Biochemist: The target is a DUF3830 family protein from Jiangella: MTQKRIRLESGGVAAEALLLEENAPKATAALWEMLAEPIERKLISAKWSGDVGVLHPGEGPLRDVAELENPVTSIYPGAVVMRPRGSEILIGYGVGEYRWAVGVDYTTRLAKIVTNRTEFLSVVARTADQGPSTITVGRV

The starting binder is a nanobody, numbered sequentially along its chain: QLQLVESGGGLVQAGGSMRLSCAASGSLTGYLYGWHRQAPGKQRELVAAILDGRTLYDDSVKGRFTISRDNTKNTVYLQMNSLKVEDTAVYYCARFDGPAGPEPYWGQGTQVTVSS

Predicted complex (target, then binder):
């Protein structure tokens, strides 16, 4: 059984994240399908949820994944989590908790960063002080 | 691609009631929908929001307005009771994908005019 990995690159720093295919089978499969071609998105701070960066995948296969899998409210360093329908993908560079105006809510934890974590999370952290950056996401 | 179409606005006397509708071209589930209003010379302000059954209201409308949704019709409603002249505004439906953006999807707006 070969676990799939995705590559995250921002600010000249790349990391790999392991897809949690057993815990979030629909979300990870849809993300993998979307990444048949690499995507490039804005990476911004989600400071109201804590030490969290966010990107917005847009239209694509994730729109069909309405249910929560592997649900969590907490976001910890190296966690990659997603809202239903891929409305947001969030990356923890410290401690966070997903928040809206209506309060704390759940996300699907679908991946975890397993390489170059400290350096990559420092890059994500810079969005809080230095504004938006660019992130590229692809298959390993 | 997402289309939000507001309807139900018009002229109403103070103390009256009105129901606004926001028809979405896709499923409501998992997204926050809000009603916002903009009175002349003022900034657009949140009136009410709904996320999968949880609701939030501006203090100025609590007890008078109710936000609701019908997932089978992909429609969000704003029931407005005990209307006041100060409720006069253009009312906009919006979909938020998250608190960080991207930019909300906005409808075209519907005018509500409350006369004394």
């Amino acid at each position: 059984m070969t676990q799939k990995r995705i590559r995250l690159e921002s600010g000249g720093v790349a990391a790999e994240a392991l897809l949690l295919e057993e815990n979030a089978p629909k979300a990870t499969a849809a993300l993998w399908e979307m990444l048949a071609e690499p995507i490039e998105r804005k990476l911004i701070s989600a400071k109201w949820s804590g030490d969290v960066g966010v990107l917005h995948p847009g239209e694509g296969p994730l729109r069909d994944v309405a249910e929560l899998e592997n649900p969590v409210t907490s976001i910890y360093p190296g966690a990659v989590v997603m809202r239903p329908r891929g409305s947001e993908i969030l990356i923890g560079y410290g401690v966070g908790e997903y928040r809206w105006a209506v309060g704390v809510d759940y996300t699907t934890r679908l991946a975890k960063i397993v390489t170059n974590r400290t350096e990559f999370l420092s890059v994500v952290a810079r969005t809080a002080d230095q504004g938006p950056s660019t992130i590229t996401v692809g298959r390993v | 691609q997402l289309q939000l179409v507001e309807s139900g606005g018009g002229l109403v006397q103070a103390g009256g009631s009105m129901r606004l509708s926001c028809a979405a071209s896709g499923s409501l589930t998992g997204y926050l929908y809000g009603w916002h209003r903009q009175a002349p010379g003022k900034q657009r302000e949140l009136v009410a929001a709904i996320l999968d059954g949880r609701t939030l209201y501006d203090d100025s409308v609590k007890g008078r307005f109710t936000i609701s949704r019908d997932n089978t019709k992909n429609t969000v409603y704003l029931q407005m009771n005990s209307l006041k002249v100060e409720d006069t505004a253009v009312y906009y439906c919006a979909r938020f994908d998250g608190p960080a953006g991207p930019e909300p999807y906005w409808g075209q707006g519907t005018q509500v005019t409350v006369s004394s």

Where do they meet?

Structural biologist: Mostly at target loops. The binder's CDR1 lies against target Arg85, Ser87 and Trp100, and CDR2 covers the stretch from Trp100 to Asp105. CDR3 reaches target Ile44, Trp48, His56, Arg63, Ser87 and Trp100. All structures and outcomes here are computed predictions, not assay measurements.

Biochemist: The first candidate is Gly98→Trp, in CDR3. What happens?

Structural biologist: The glycine only grazes target Glu88, Tyr98 and Trp100. With tryptophan, computed binding goes down sharply. No reliable pose emerges, but the loop probably lacks room for a bulky ring.

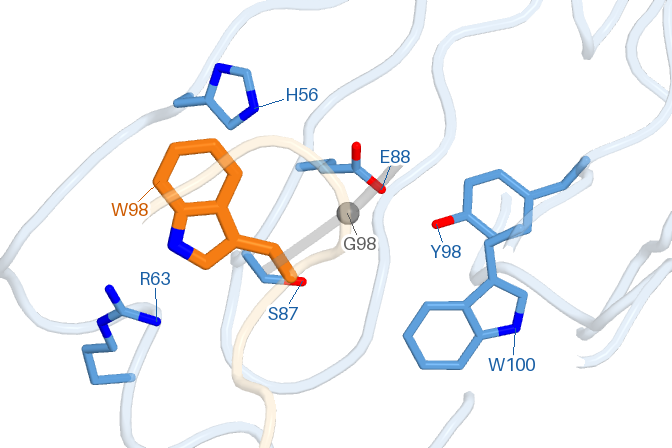
Gly98→Trp near target Glu88, Tyr98 and Trp100, with the old residue gray, the new orange and target residues blue. Each close-up shows one of several predicted models, with close polar atoms joined by dashes; a bond that most other predictions lack is treated as absent in the text.

Biochemist: What about Leu32→Ala in CDR1?

Structural biologist: The leucine rests against target Trp100, and shortening it is predicted to be very harmful. The resulting pose is uncertain; a methyl group likely cannot cover the indole as leucine does.

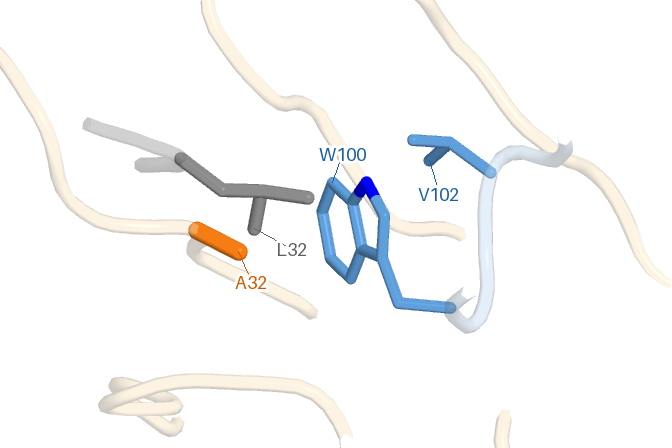
Leu32→Ala beside target Trp100 and Val102.

Biochemist: And Asp97→Pro in CDR3?

Structural biologist: The aspartate forms a salt bridge with target Arg63 and lies against Ser87, hydrogen-bonding to it through the backbone. Predicted affinity is lower with proline. There is no dependable structure, but losing both the charge and the backbone NH could explain it.

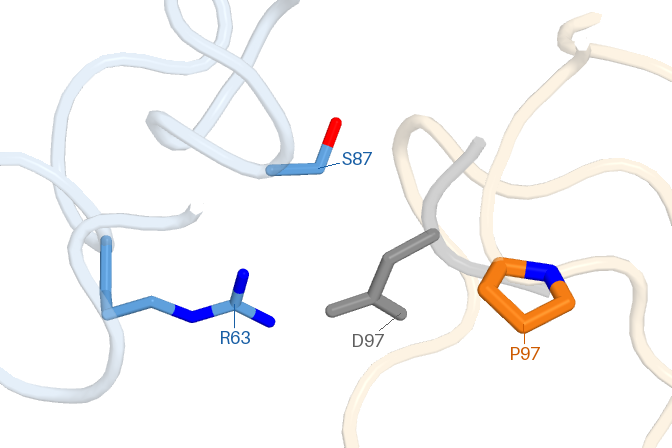
Asp97→Pro with target Arg63 and Ser87.

Biochemist: Suppose Arg54→Asn in CDR2 comes with Gly101→His in CDR3.

Structural biologist: The arginine touches target Val102, hydrogen-bonds to the Val104 backbone and pairs with the charge of Asp105. The glycine's backbone bonds to target His56. This candidate underperforms badly in silico and cannot be placed reliably. Asparagine lacks arginine's reach and charge, though either substitution could be responsible.

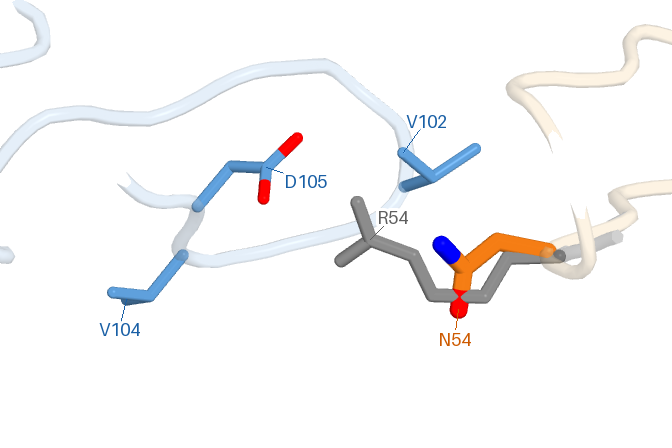
Arg54→Asn, overlaid on the earlier pose, near target Val102, Val104 and Asp105.

Biochemist: How does Ser27→His fare in CDR1?

Structural biologist: The serine hydrogen-bonds to target Arg85. The substitution is predicted to be harmless but no improvement, so the starting design remains the incumbent. Histidine leans against Arg85 instead, apparently an even trade.

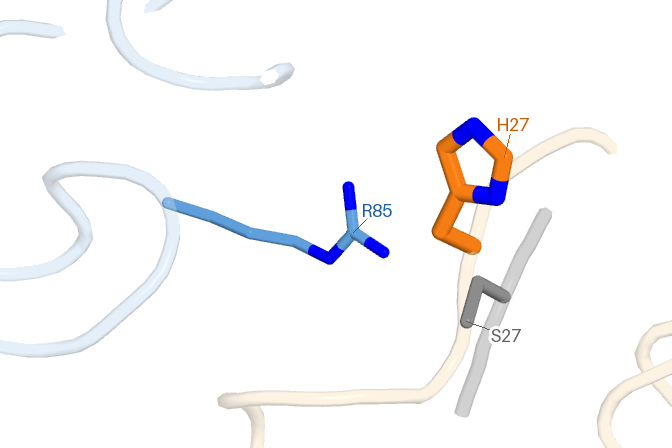
Ser27→His beside target Arg85.

Biochemist: And Leu56→Ala in CDR2?

Structural biologist: The leucine contacts target Ala101. Computed binding goes up with alanine, making this candidate the incumbent. Binder Ala56 and Leu32 now meet target Val102, and binder Pro99 gains target Tyr98 and Arg99, although CDR1 loses its hydrogen bond to Arg85 and its contact with Ser87. The smaller side chain may let the nanobody settle closer to the loop carrying Val102.

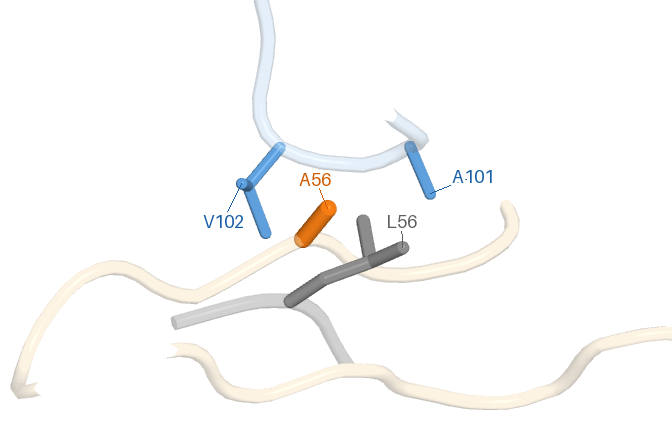
Leu56→Ala with target Ala101 and Val102.

Biochemist: With Ala56 retained, what does Gly98→Ser do?

Structural biologist: The glycine still just brushes target Glu88, Tyr98 and Trp100. Serine is predicted to destabilize the complex severely. It hydrogen-bonds to target His56 and Glu88, but binder Asp97 loses its backbone bond to target Ser87. Since tryptophan also fares poorly, the loop may depend on glycine's size or backbone freedom.

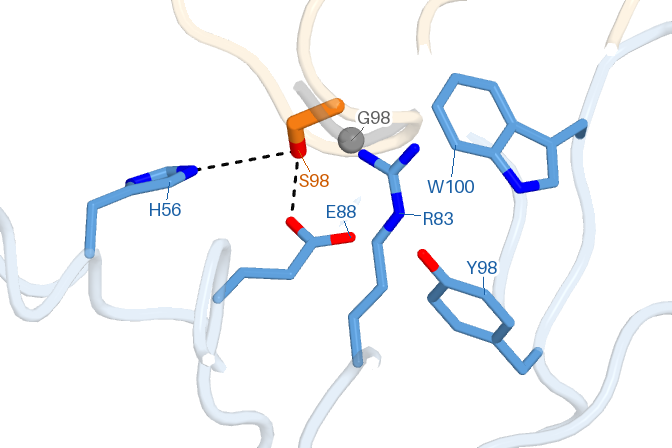
Gly98→Ser among target His56, Glu88, Tyr98 and Trp100.

Biochemist: What of Arg54→Asp together with Gly101→Lys?

Structural biologist: The arginine holds target Val102, Val104 and Asp105, while the glycine bonds to target His56. Predicted affinity is far lower, with no trustworthy pose. Aspartate could repel Asp105, but its effect cannot be separated from the lysine's.

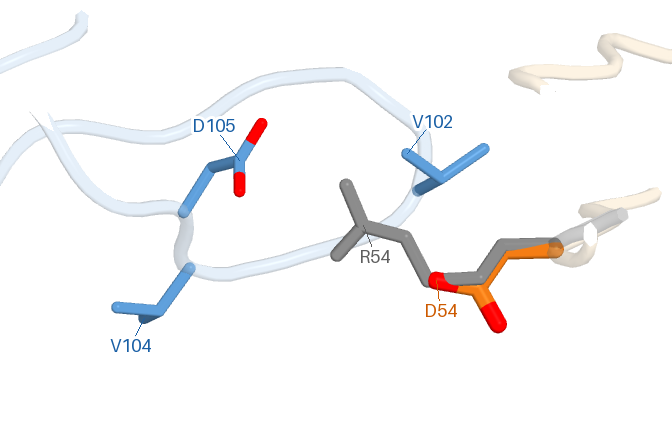
Arg54→Asp, overlaid on the earlier pose, facing target Val102, Val104 and Asp105.

Biochemist: And Pro99→Ile in CDR3?

Structural biologist: The proline lies along target Tyr98, Arg99 and Trp100. Computed binding is essentially unchanged, so proline stays. Isoleucine touches target Ala46, Tyr98 and Trp100 and makes backbone hydrogen bonds to Glu88 and Tyr98. Another nonpolar residue seems able to fill the role.

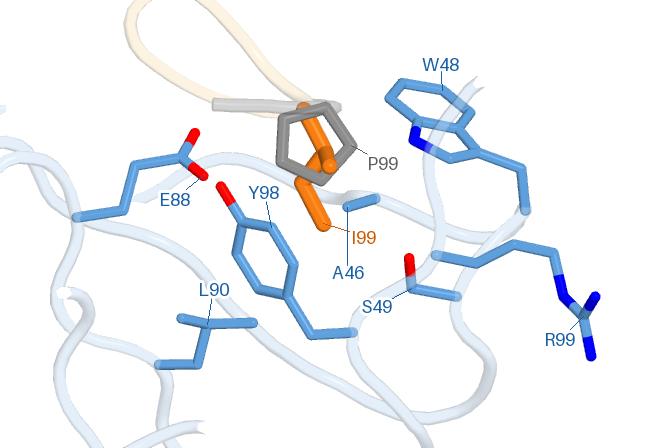
Pro99→Ile among target Ala46, Glu88, Tyr98 and Arg99.

Biochemist: What does Arg54→His do alone?

Structural biologist: It replaces the side chain spanning target Val102, Val104 and Asp105, and is predicted to be very harmful. The pose is unresolved, but a shorter, mostly neutral histidine probably cannot maintain the salt bridge.

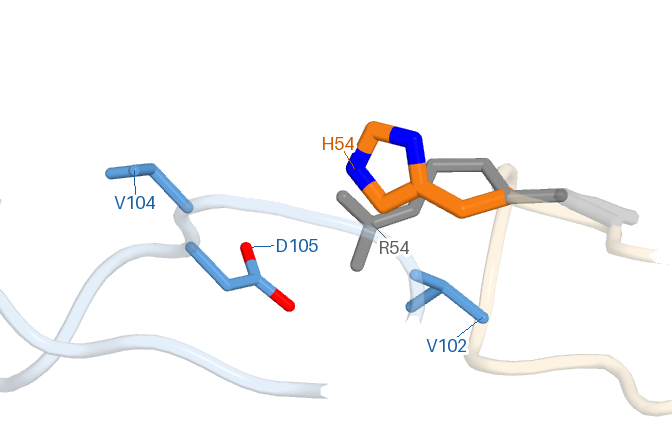
Arg54→His near target Val102, Val104 and Asp105.

Biochemist: How about Pro99→Asn?

Structural biologist: Again the proline starts against target Tyr98, Arg99 and Trp100. Computed binding goes down steeply, leaving no credible pose. Given that isoleucine is tolerated, the likely problem is burying a polar amide beside aromatic rings.

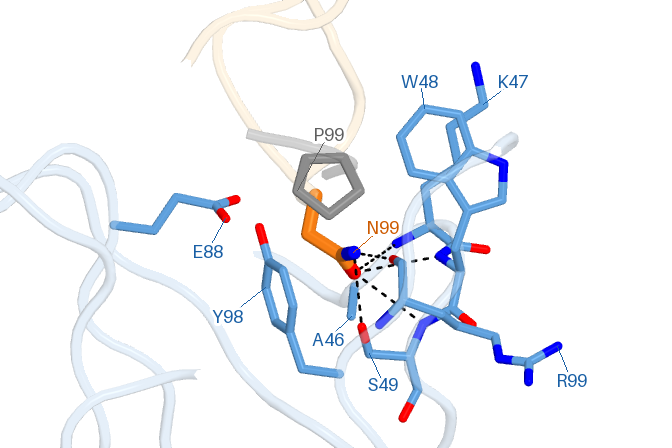
Pro99→Asn among target Trp48, Glu88, Tyr98 and Arg99.

Biochemist: And Arg54→Leu?

Structural biologist: Arginine combines contact with target Val102 and polar bonds to Val104 and Asp105. Leucine underperforms in silico. It keeps only Val102, and binder Asp52 now sits near the similarly charged target Asp105. Hydrophobic contact seems to replace only part of what arginine supplies.

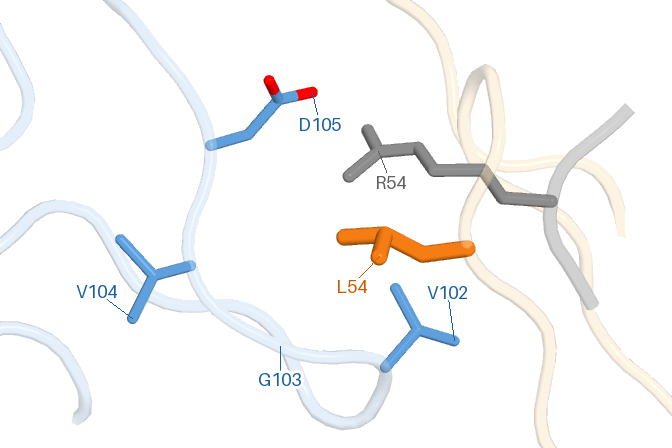
Arg54→Leu along the target loop from Val102 to Asp105.

Biochemist: What if Ala56→Tyr accompanies Asp97→Leu?

Structural biologist: In the incumbent, the alanine touches target Val102 and the aspartate's backbone bonds to target Ser87. Predicted affinity is lower for the pair. Tyrosine contacts target Ala101 and Val102, while leucine keeps the backbone bond and rests on Ser87. Those contacts don't explain the decline; renewed bulk at 56 or lost charge at 97 might.

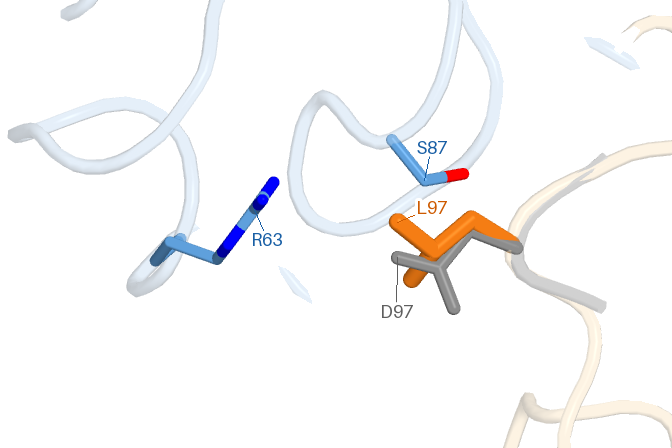
Asp97→Leu with target Arg63 and Ser87.

Biochemist: What about Ala100→Ser in CDR3?

Structural biologist: The alanine sits against target Ala46. Serine is predicted to be helpful and joins Ala56 in the incumbent. It preserves that contact and adds a backbone hydrogen bond to target Glu88, so the benefit may come from repositioning the main chain.

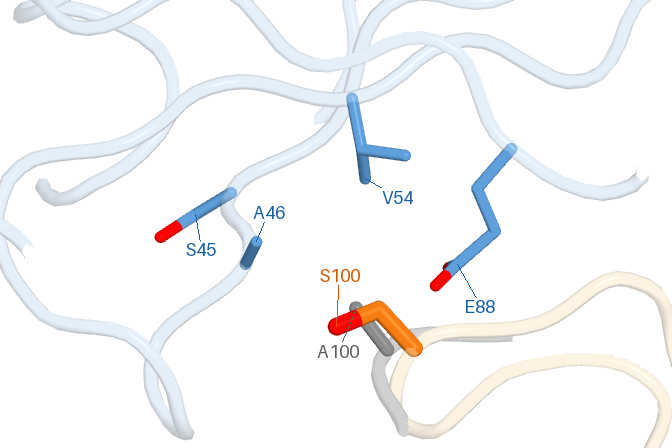
Ala100→Ser near target Ala46, Val54 and Glu88.

Biochemist: From there, how does Ser100→Ile with Gly101→Leu fare?

Structural biologist: The serine engages target Ala46 and Glu88, and the glycine bonds to target His56. This candidate outperforms the incumbent in silico and replaces it. Isoleucine keeps both of serine's contacts, while leucine spreads over target Ile44, Val54, Leu55 and His56 and bonds to Glu88 through its backbone. Covering that largely hydrophobic patch plausibly outweighs bringing binder Arg95 near the positive target Arg63, though the gain belongs to the pair.

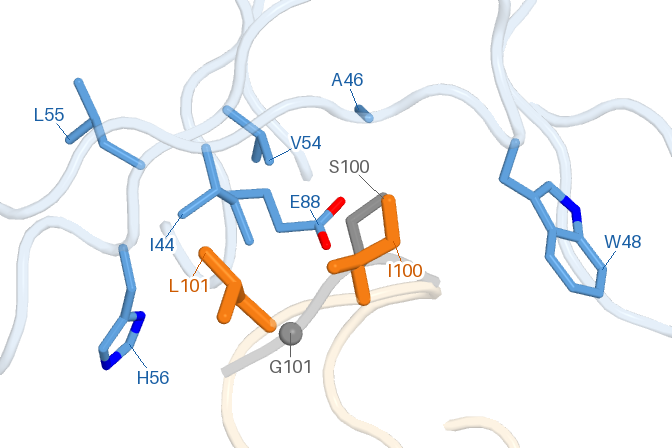
Ser100→Ile and Gly101→Leu with target Ile44, Ala46, Val54, Leu55, His56 and Glu88.

Biochemist: And Leu101→Asp?

Structural biologist: The leucine covers that patch on the target's strands. Aspartate is predicted to destabilize the complex greatly. It only skims target Glu88, and although binder Asp97 gains a salt bridge to target Arg83, a carboxylate is presumably a poor match for the nonpolar surface.

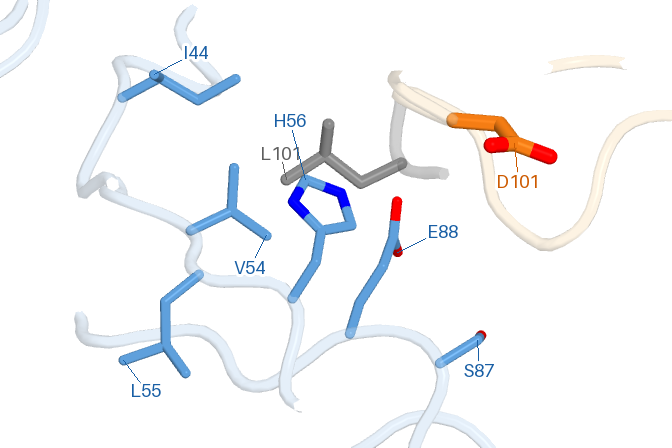
Leu101→Asp near target Ile44, Val54, Leu55, His56 and Glu88.

Biochemist: What about Ile100→Ser, keeping Leu101?

Structural biologist: The isoleucine touches target Ala46 and makes a backbone bond to Glu88. Predicted affinity is much lower with serine. It moves to target Trp48 and Val54 and adds a side-chain bond to Glu88, while binder Leu101 loses target Ile44, Val54 and Leu55. Serine suits the loop when glycine follows it, but Leu101 appears to need isoleucine to hold it in position.

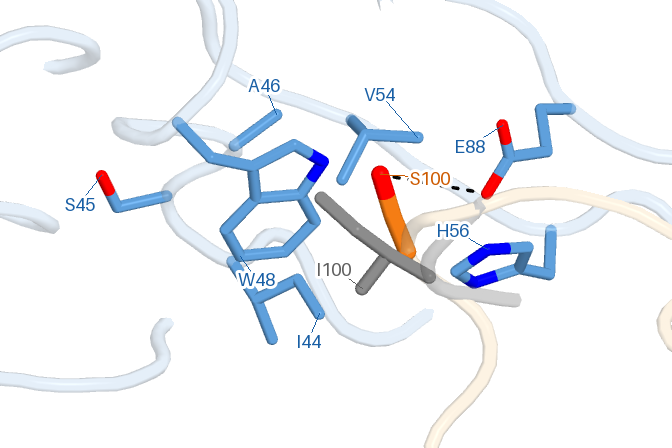
Ile100→Ser among target Ala46, Trp48, Val54 and Glu88.

Biochemist: And Gly98→Ser combined with Ile100→Ser?

Structural biologist: The glycine lightly contacts target Ser87, Glu88, Tyr98 and Trp100, and the isoleucine meets Ala46 and Glu88. Together the substitutions are predicted to be very harmful. Both serines hydrogen-bond to target Glu88, and Ser100 also to His56, but binder Pro99 loses target Arg99 and binder Leu101 loses target Ile44. The added polar bonds probably cannot compensate for a disturbed loop.

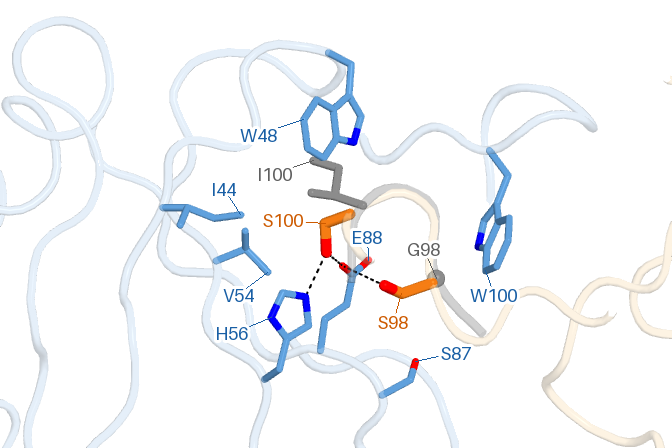
Gly98→Ser and Ile100→Ser with target Trp48, His56, Ser87 and Glu88.

Biochemist: Which candidate ranks highest overall?

Structural biologist: The one carrying Leu56→Ala, Ala100→Ile and Gly101→Leu relative to the start. Its predicted affinity is far higher than the starting design's, and its interface is modelled with moderate confidence. The sequence is: QLQLVESGGGLVQAGGSMRLSCAASGSLTGYLYGWHRQAPGKQRELVAAILDGRTAYDDSVKGRFTISRDNTKNTVYLQMNSLKVEDTAVYYCARFDGPILPEPYWGQGTQVTVSS

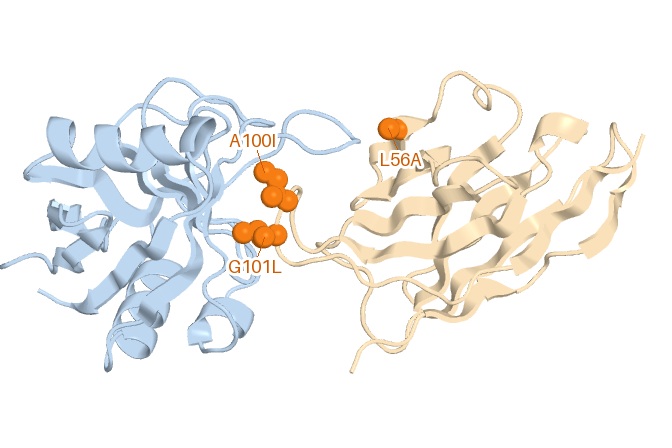
The whole complex, with the target pale blue, the binder pale orange and the side chains of binder Ala56, Ile100 and Leu101 as orange spheres.

Biochemist: So what does this target want from a binder?

Structural biologist: The predictions favor nonpolar cover on two surfaces. Around the target loop bearing Trp100 and Val102, that means binder Leu32 and Leu51, a small residue at 56, and proline or isoleucine at 99. Across target Ile44, Ala46, Val54 and Leu55, it means binder Ile100 and Leu101 together.

They also favor a few well-placed polar links: binder Arg54 reaching target Val104 and Asp105, binder Asp97 engaging target Arg63 and Ser87, and CDR3 backbone bonds to target Glu88. They disfavor replacing the binder's Gly98 or Arg54, shortening Leu32, putting proline at 97, or introducing polar side chains into the hydrophobic run from 99 to 101, even where those would add hydrogen bonds.